The target is a DUF6398 domain-containing protein from a Phycisphaerae bacterium.

Target sequence: MAAQPQIDERSCRESLERFFGDHPDTATQRRALKALRLLAACETPLRGKPEGWAAGIIYSLANQDRRACGVPGLLNSEVEALFGVSIGTIRKRAAQIERLLAV

Starting nanobody, numbered sequentially along the chain: QVQLQESGGGVVGPGGSLRLACAFSGRTSSIYLAAWFRQTPGEERDFVAAIWLSDGRTSYGDFVEGRFTITRDNAKNTVNLQMNFLKPEDTADYYCAAFVSLGSSGGQDYWGQGTQVTVSS

This is the structural model for those sequences.
Amino acid sequence: MAAQPQIDERSCRESLERFFGDHPDTATQRRALKALRLLAACETPLRGKPEGWAAGIIYSLANQDRRACGVPGLLNSEVEALFGVSIGTIRKRAAQIERLLAV
Amino acid sequence: QVQLQESGGGVVGPGGSLRLACAFSGRTSSIYLAAWFRQTPGEERDFVAAIWLSDGRTSYGDFVEGRFTITRDNAKNTVNLQMNFLKPEDTADYYCAAFVSLGSSGGQDYWGQGTQVTVSS
Repeated sequence: MAAQPQIDERSCRESLERFFGDHPDTATQRRALKALRLLAACETPLRGKPEGWAAGIIYSLANQDRRACGVPGLLNSEVEALFGVSIGTIRKRAAQIERLLAV
Repeated sequence: QVQLQESGGGVVGPGGSLRLACAFSGRTSSIYLAAWFRQTPGEERDFVAAIWLSDGRTSYGDFVEGRFTITRDNAKNTVNLQMNFLKPEDTADYYCAAFVSLGSSGGQDYWGQGTQVTVSS
């Protein structure tokens, strides 16, 4: 099949699971995995490196918790290194996630 | 705390290779993640490569395209970046970074002063 209509859910889930293995937070992990399932059901193709979408999910959850300026307990450069994507990409994807999930 | 010293930068022709090294000193046992970033004047810093010091897992920026390899030597407290097939667009200041988790107090980062890599035809 050549179609790519959805996020690479498996790769994104693995990236999230690795992150929460290093940064345990069961409640946030449940929220992140729920957000991933909702994104996978969206009709909009979510192209690009799946690690960037995982970072976007984490960043958007931080925004929902009114934690402006990044992921709680982590520096922006640290997030870039953990997920292998730039902070600009992460912010753009977080904003798109927030629009797609009406948050 | 933690001090970082980069070395290995220089001038090479296109297609050439360089090996950058980053030496850590101070309270190095608390470092969990090390990385290389690069910056050209007037542009934002780019992520290049990272390595988890406990298990050796790595990640790379998209532009690396298999050309660079990050490795660690925990006994020597160093992290290295082998850069092969260098292109003029790889010209930049390369910075080593180390990350320490402080638990709920947040993370701490430490940076070297940078080493210049110039790829000229």

All structures here are computed models, so every effect on binding is a prediction rather than a measurement.

The first candidate combines Y32V and D55P, for a large predicted loss. In the starting design, Tyr32 of CDR1 lies against the target's Glu78 and hydrogen-bonds to it, while Asp55 of CDR2 has no lasting contact. Valine cannot make that bond and proline may strain CDR2, but the complex is too uncertain to show which matters. The starting sequence remains the working design.

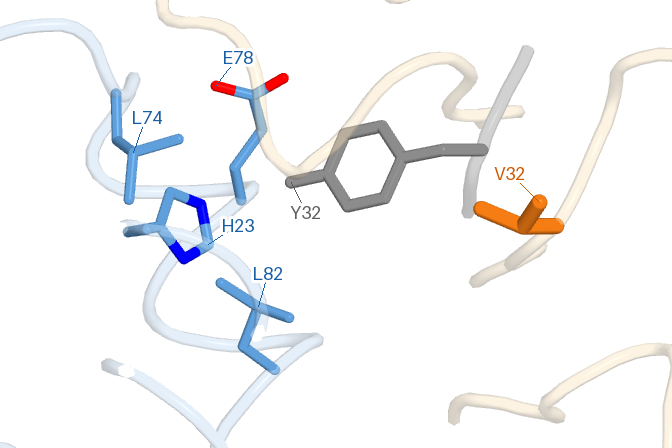
Y32V near target His23, Leu74, Glu78 and Leu82, with the old side chain in gray, the new one in orange and target residues in blue. These views use one predicted model apiece and draw its polar contacts as dashes; a bond that most other predictions lack is treated as absent in the text.

With Y32H alone, computed binding goes down. Histidine is aromatic and can donate a hydrogen bond, but it is shorter than tyrosine and may not reach the target's Glu78 as well. That is only an inference, since the candidate has no dependable placement on the target. Tyr32 stays.

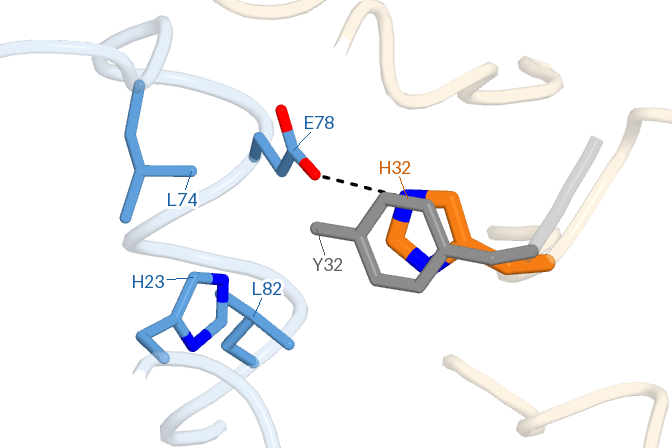
Y32H with target His23, Leu74, Glu78 and Leu82.

D55E leaves predicted binding about the same. Neither acid holds a steady contact from this CDR2 position, so the added length appears to offer nothing. Elsewhere, a salt bridge between framework Asp62 and the target's Lys49 disappears at no evident cost. The mutation is not kept.

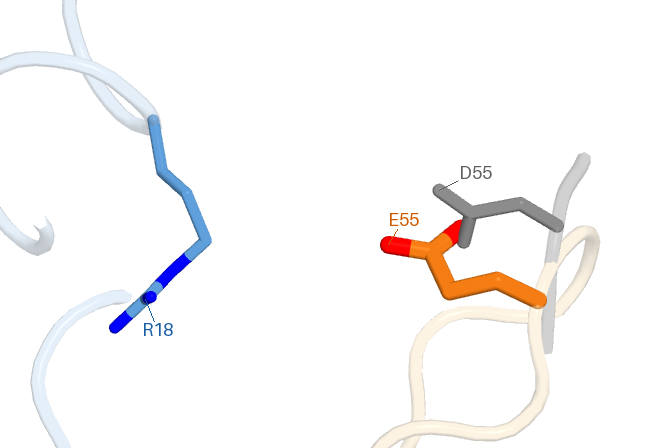
D55E with target Arg18.

A candidate carrying L33P, R57K and F99E is predicted to bind much more weakly and is dropped. In the working design, Leu33 of CDR1 touches the target's Leu82, Arg57 of CDR2 sits against the similarly charged Arg18, and Phe99 of CDR3 covers Ser77 and Glu78. No reliable complex emerges. Proline could distort CDR1, and the new glutamate would face the target's acidic Glu78, whereas lysine preserves the charge at 57.

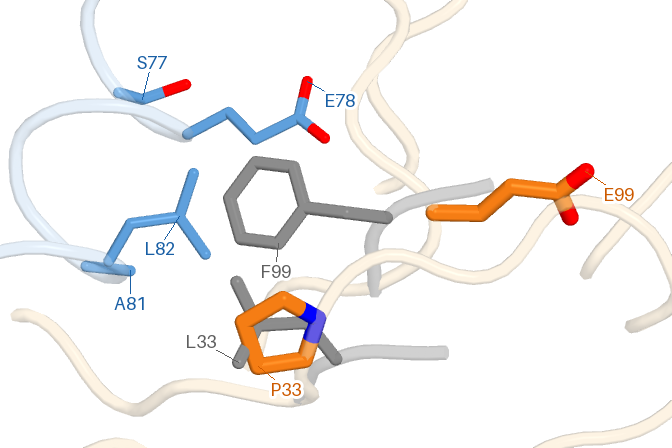
F99E and L33P, laid onto the earlier design's pose, with target Ser77, Glu78, Ala81 and Leu82.

L33A with D109G ranks far worse. Both shorten side chains that meet target leucines: Leu33 contacts Leu82, and Asp109 of CDR3 contacts Leu75. Lost surface contact and a looser CDR3 are plausible causes, though the model cannot settle on a binding position. Neither is carried forward.

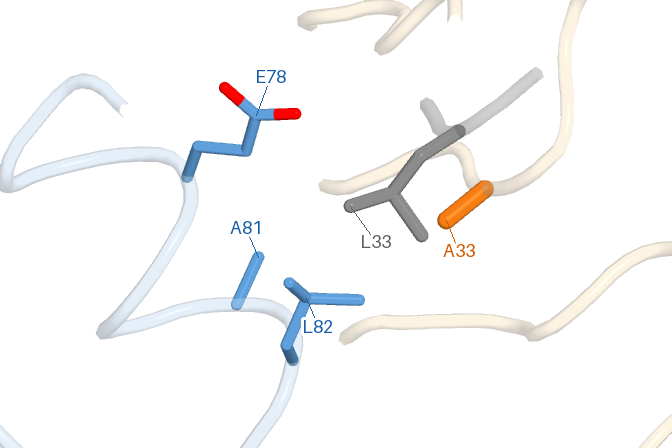
L33A with target Glu78, Ala81 and Leu82.

Pairing F99G with D109N also brings a large predicted loss, and the working design stands. Glycine removes the whole ring that covered the target's Ser77 and Glu78, while asparagine keeps roughly the shape of the aspartate beside Leu75. The missing ring is the likelier cause, although the docking is uncertain and the mutations are not separated.

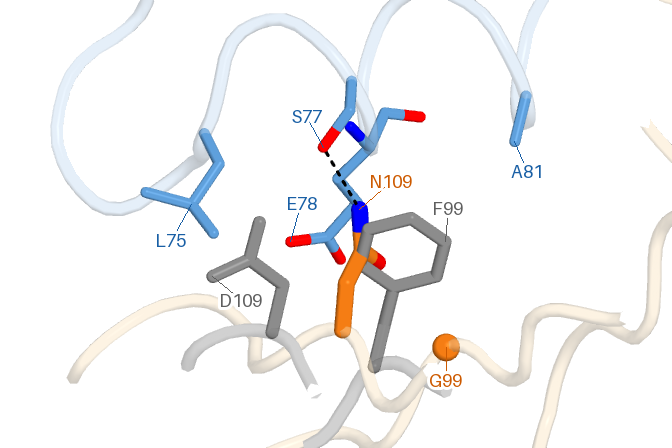
D109N and F99G with target Leu75, Ser77, Glu78 and Ala81.

Computed binding falls sharply with L33N, R57G and D109L, which are discarded. Asparagine puts a polar group where Leu33 met the target's Leu82, glycine removes the side chain beside Arg18, and leucine replaces the acid next to Leu75. Two of these might sound helpful, relieving repulsion and pairing leucines, but without a trustworthy structure their individual effects are unknown.

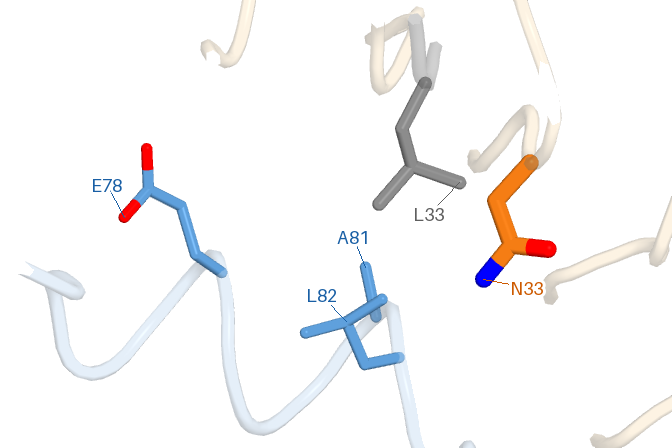
L33N with target Glu78, Ala81 and Leu82.

W52Y and G107E together rank far worse and are set aside. Trp52 of CDR2 hydrogen-bonds to the target's Asp22 and rests on Leu82, and Gly107 of CDR3 makes a backbone hydrogen bond with the backbone of Gly73. Tyrosine offers a smaller ring, and glutamate would bring negative charge near the target's Glu78. Either could explain why the binder no longer docks convincingly.

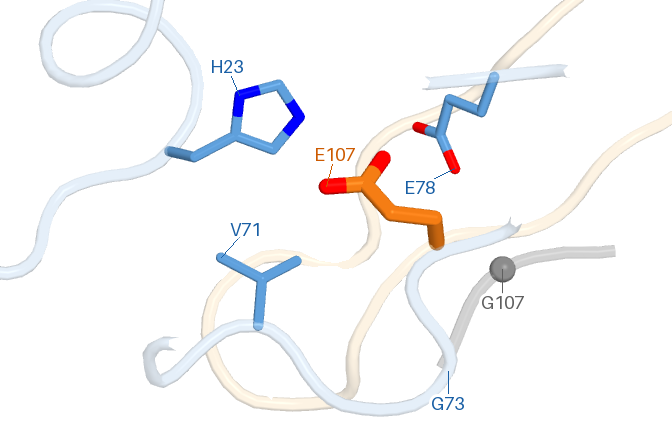
G107E with target His23, Val71, Gly73 and Glu78.

G107S on its own is predicted to bind more tightly. In place of glycine's backbone bond to the target's Gly73, serine contacts Leu75 and hydrogen-bonds to Glu78. The binder's Phe99 now reaches Leu75 too. A small, neutral hydrogen-bond donor seems well suited to this spot beside a carboxylate, and the candidate becomes the working design.

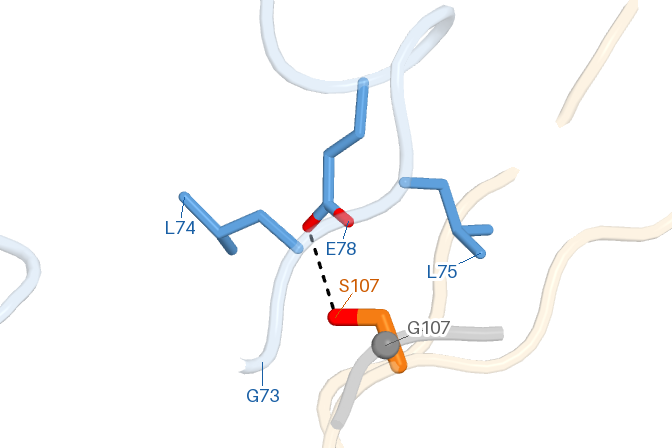
G107S with target Gly73, Leu74, Leu75 and Glu78.

Adding R57V and F99I gives a predicted gain, and both are carried forward. Arg57 had formed a salt bridge with the target's Asp22 while sitting close to the positive Arg18; valine has no steady contact. Isoleucine keeps the contact with Glu78 but gives up Leu75 and Ser77.

Elsewhere, the binder's Leu33 moves from target Leu82 to Ala81. Framework Glu44 and Arg45 gain salt bridges to target Arg91 and Glu80, respectively, while framework Asp62 and Trp111 lose their contacts with Lys49 and Ser77. Relieved repulsion and the new bridges may outweigh the losses, but neither mutation can be credited alone.

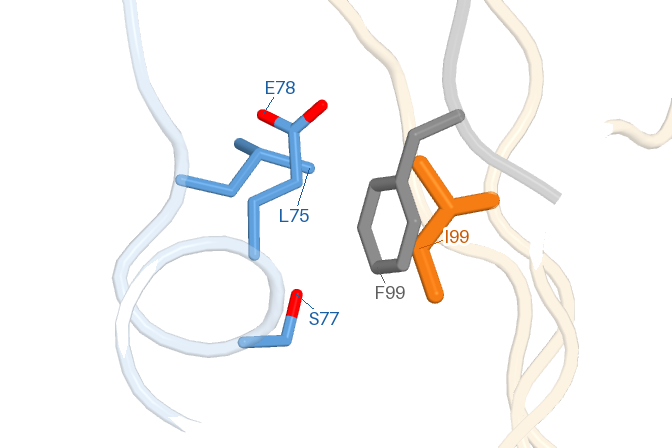
F99I with target Leu75, Ser77 and Glu78.

The combination of A50V, W52R and I99N is predicted to bind far more weakly. Ala50 of CDR2 meets the target's Ala81, Trp52 now spans Ala81 and Leu82, and Ile99 touches Glu78. The mutations add bulk at a close contact and replace hydrophobic side chains with charged or polar ones. That may spoil the fit to this helix, though the resulting complex is unreliable. None is retained.

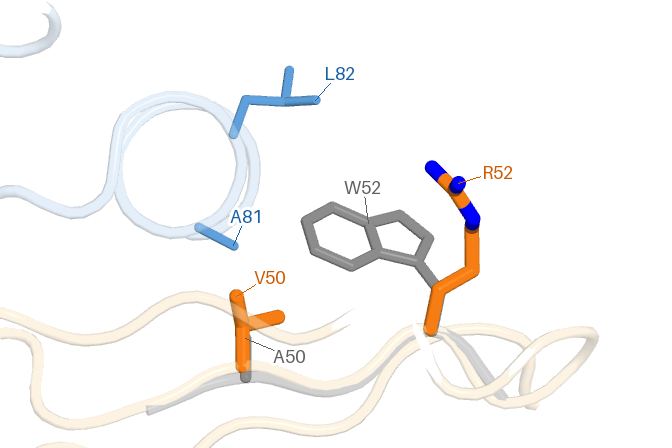
W52R and A50V, laid onto the earlier design's pose, with target Ala81 and Leu82.

A50K, Q108I and D109L produce a large predicted loss, with no well-defined binding mode. Lysine is long and charged for the space where Ala50 meets the target's Ala81. In CDR3, Gln108 only grazes Leu75, but Asp109 contacts it and now hydrogen-bonds to Ser77, which a leucine side chain cannot do. The working design is unchanged.

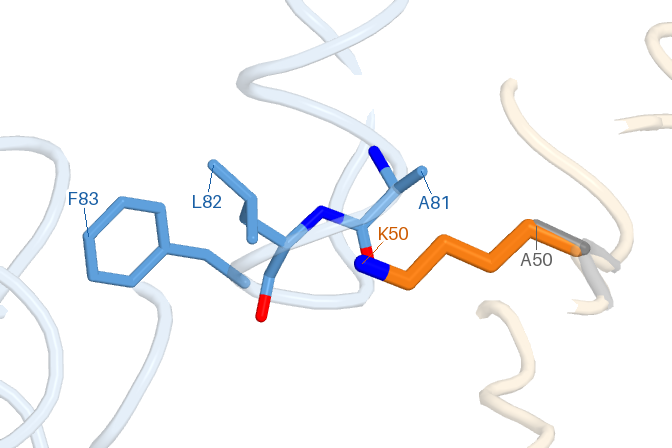
A50K, laid onto the earlier design's pose, with target Ala81, Leu82 and Phe83.

With Y32D and D109Y, computed binding goes down steeply. Aspartate replaces Tyr32's hydrogen bond to the target's Glu78 with likely repulsion, and tyrosine may be too bulky for the place Asp109 occupies by Leu75 and Ser77. The model is too unsure of the complex to confirm either idea, and both mutations are dropped.

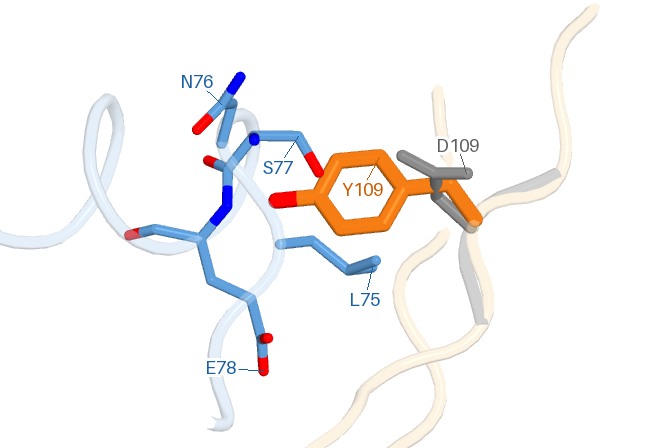
D109Y, laid onto the earlier design's pose, with target Leu75, Asn76, Ser77 and Glu78.

Y32K with L33I ranks about level with the working design, which stays. Lysine trades tyrosine's hydrogen bond for a salt bridge to the same target residue, Glu78. Isoleucine only brushes Glu78 and Ala81, where leucine sat firmly against Ala81. The binder's Ile99 gains contact with Ser77, and framework Phe47 loses Val85. Position 32 can apparently do without a ring when a long donor still reaches the acid.

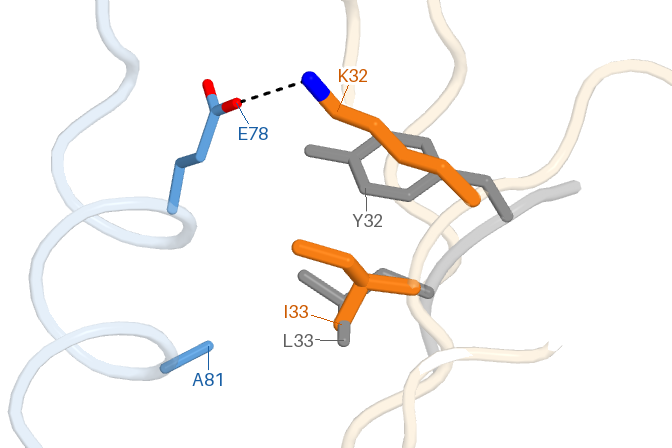
L33I and Y32K with target Glu78 and Ala81.

The candidate with Q108G and D109S ranks far worse and is not kept. Gln108 had only slight contact with the target's Leu75, while Asp109 engaged both Leu75 and Ser77. Serine may be too short to fill that role, and glycine could make CDR3 more flexible, but there is no dependable structure to check.

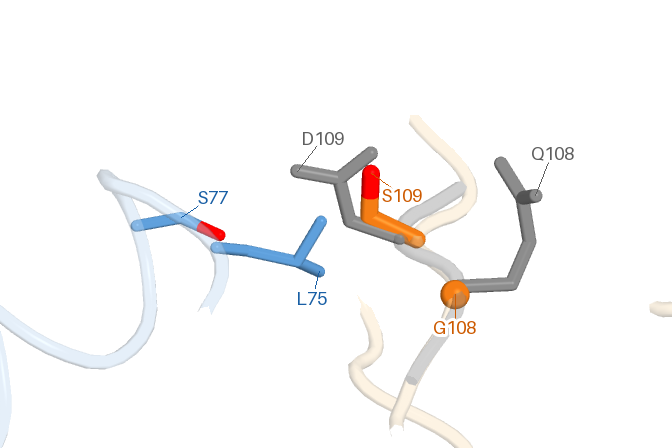
D109S and Q108G, laid onto the earlier design's pose, with target Leu75 and Ser77.

Computed binding goes up with S59R and I99F, which enter the working design. Ser59 of CDR2 hydrogen-bonded to the backbone of the target's Ala81. Arginine bonds to the backbone of Leu82 and lies along Glu51, Phe83 and Gly84. Backbone carbonyls at a helix end suit a positive donor, perhaps enough to offset the target's nearby Arg18. The restored Phe99 covers Ser77 as well as Glu78.

The binder also shifts. Its Tyr32 gains contact with target Asp22 and Leu82 and a hydrogen bond to His23, while its Glu44 and Arg45 lose their salt bridges and Phe47 leaves Val85. The predicted gain belongs to the pair of mutations and this rearrangement together.

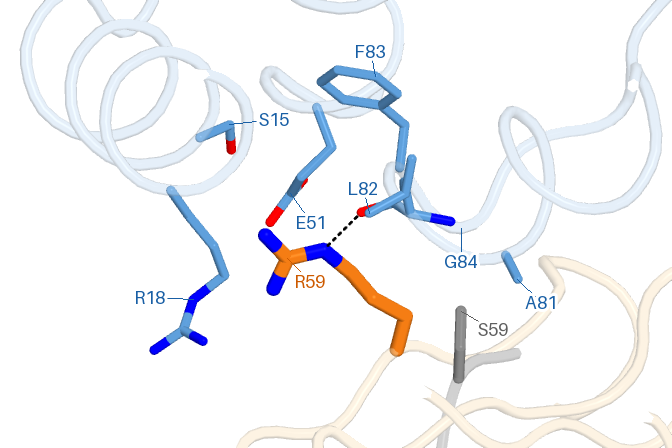
S59R with target Ser15, Arg18, Glu51, Ala81, Leu82, Phe83 and Gly84.

Y32E with D55G is a large predicted loss and is discarded. Tyr32 by now touches the target's Asp22, His23 and Leu82 and hydrogen-bonds to His23 and Glu78, while Asp55 has acquired a salt bridge with Arg18. Glutamate would put negative charge among target acids, and glycine removes the bridge. Both are plausible reasons why no credible complex forms.

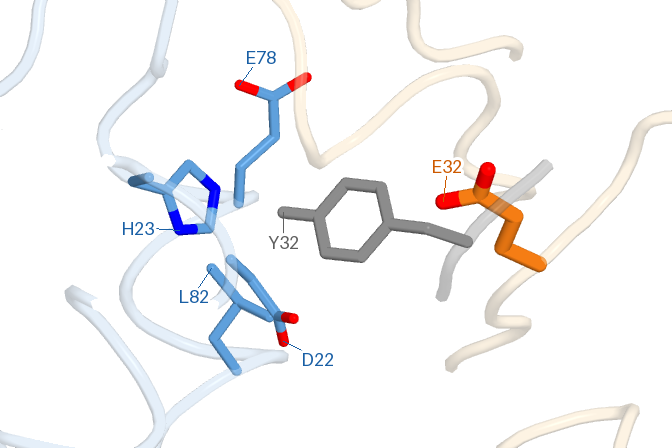
Y32E with target Asp22, His23, Glu78 and Leu82.

A candidate with the CDR3 mutations S101K, S105G and D109N is predicted to bind more tightly and becomes the working design. Ser101 only skimmed the target's Asp22 and His23; lysine lies against both and forms a salt bridge with Asp22. Position 105 has no steady contact before or after. Asn109 keeps the contact with Leu75, and the binder's Phe99 extends to Ala81.

The new bridge is the most visible explanation, though it is not isolated. Asparagine is evidently tolerated at 109 here, which adds to the suspicion that F99G caused the earlier predicted loss with D109N.

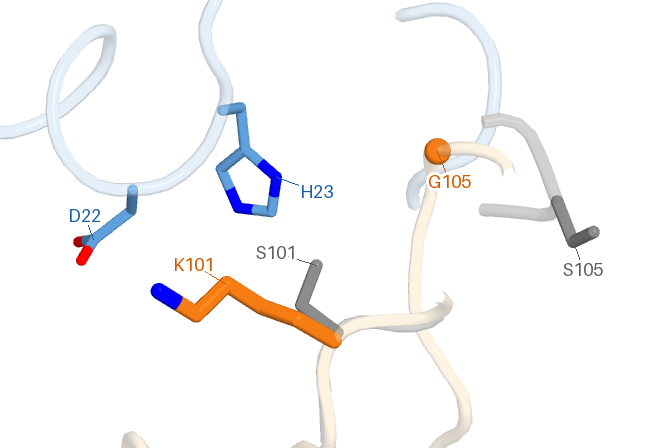
S101K and S105G with target Asp22 and His23.

This is the best design overall. It ranks far better than the start, has a confidently modelled interface, and carries R57V, S59R, S101K, S105G, G107S and D109N.

Final sequence: QVQLQESGGGVVGPGGSLRLACAFSGRTSSIYLAAWFRQTPGEERDFVAAIWLSDGVTRYGDFVEGRFTITRDNAKNTVNLQMNFLKPEDTADYYCAAFVKLGSGGSQNYWGQGTQVTVSS

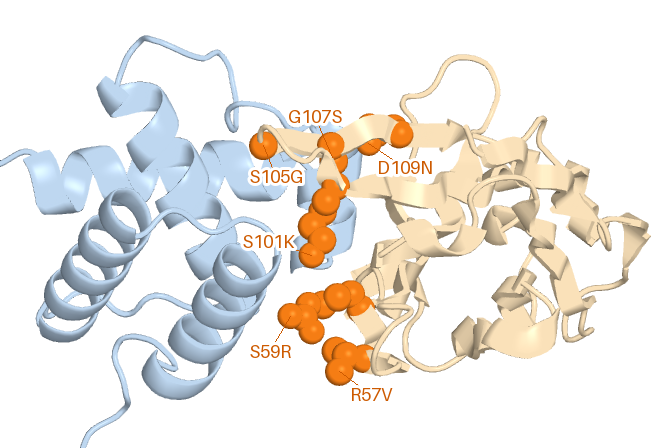
The whole final complex, with the target in pale blue, the binder in pale orange and side chains that differ from the start as orange spheres.

The predictions favor a binder that covers the target's helical stretch from Ser77 to Leu82 with aromatic and hydrophobic side chains. Leu33, Ala50, Trp52 and Phe99 do this from the CDRs, supported by framework Phe37, Phe47 and Trp111. Isoleucine appears tolerable at 33 and 99, and position 50 is probably best left small.

The target's Glu78 and Asp22 favor hydrogen-bond donors or positive charge. Tyr32 and Ser107 serve Glu78, with lysine a possible alternative at 32, while Trp52 and Lys101 serve Asp22. At the edges, the models favor Arg59 reaching the helix end, Asp55 and neutral Val57 beside target Arg18, Asp62 opposite target Lys49, and aspartate or asparagine at 109 against target Leu75.

The predictions argue against acids at binder positions 32, 99 and 107, histidine at 32, proline or small or polar residues at 33, losing the hydrophobic side chain at 99, and replacing Trp52 or Ala50. Of these warnings, only the one about histidine rests on a single mutation; the others come from combinations and are less certain.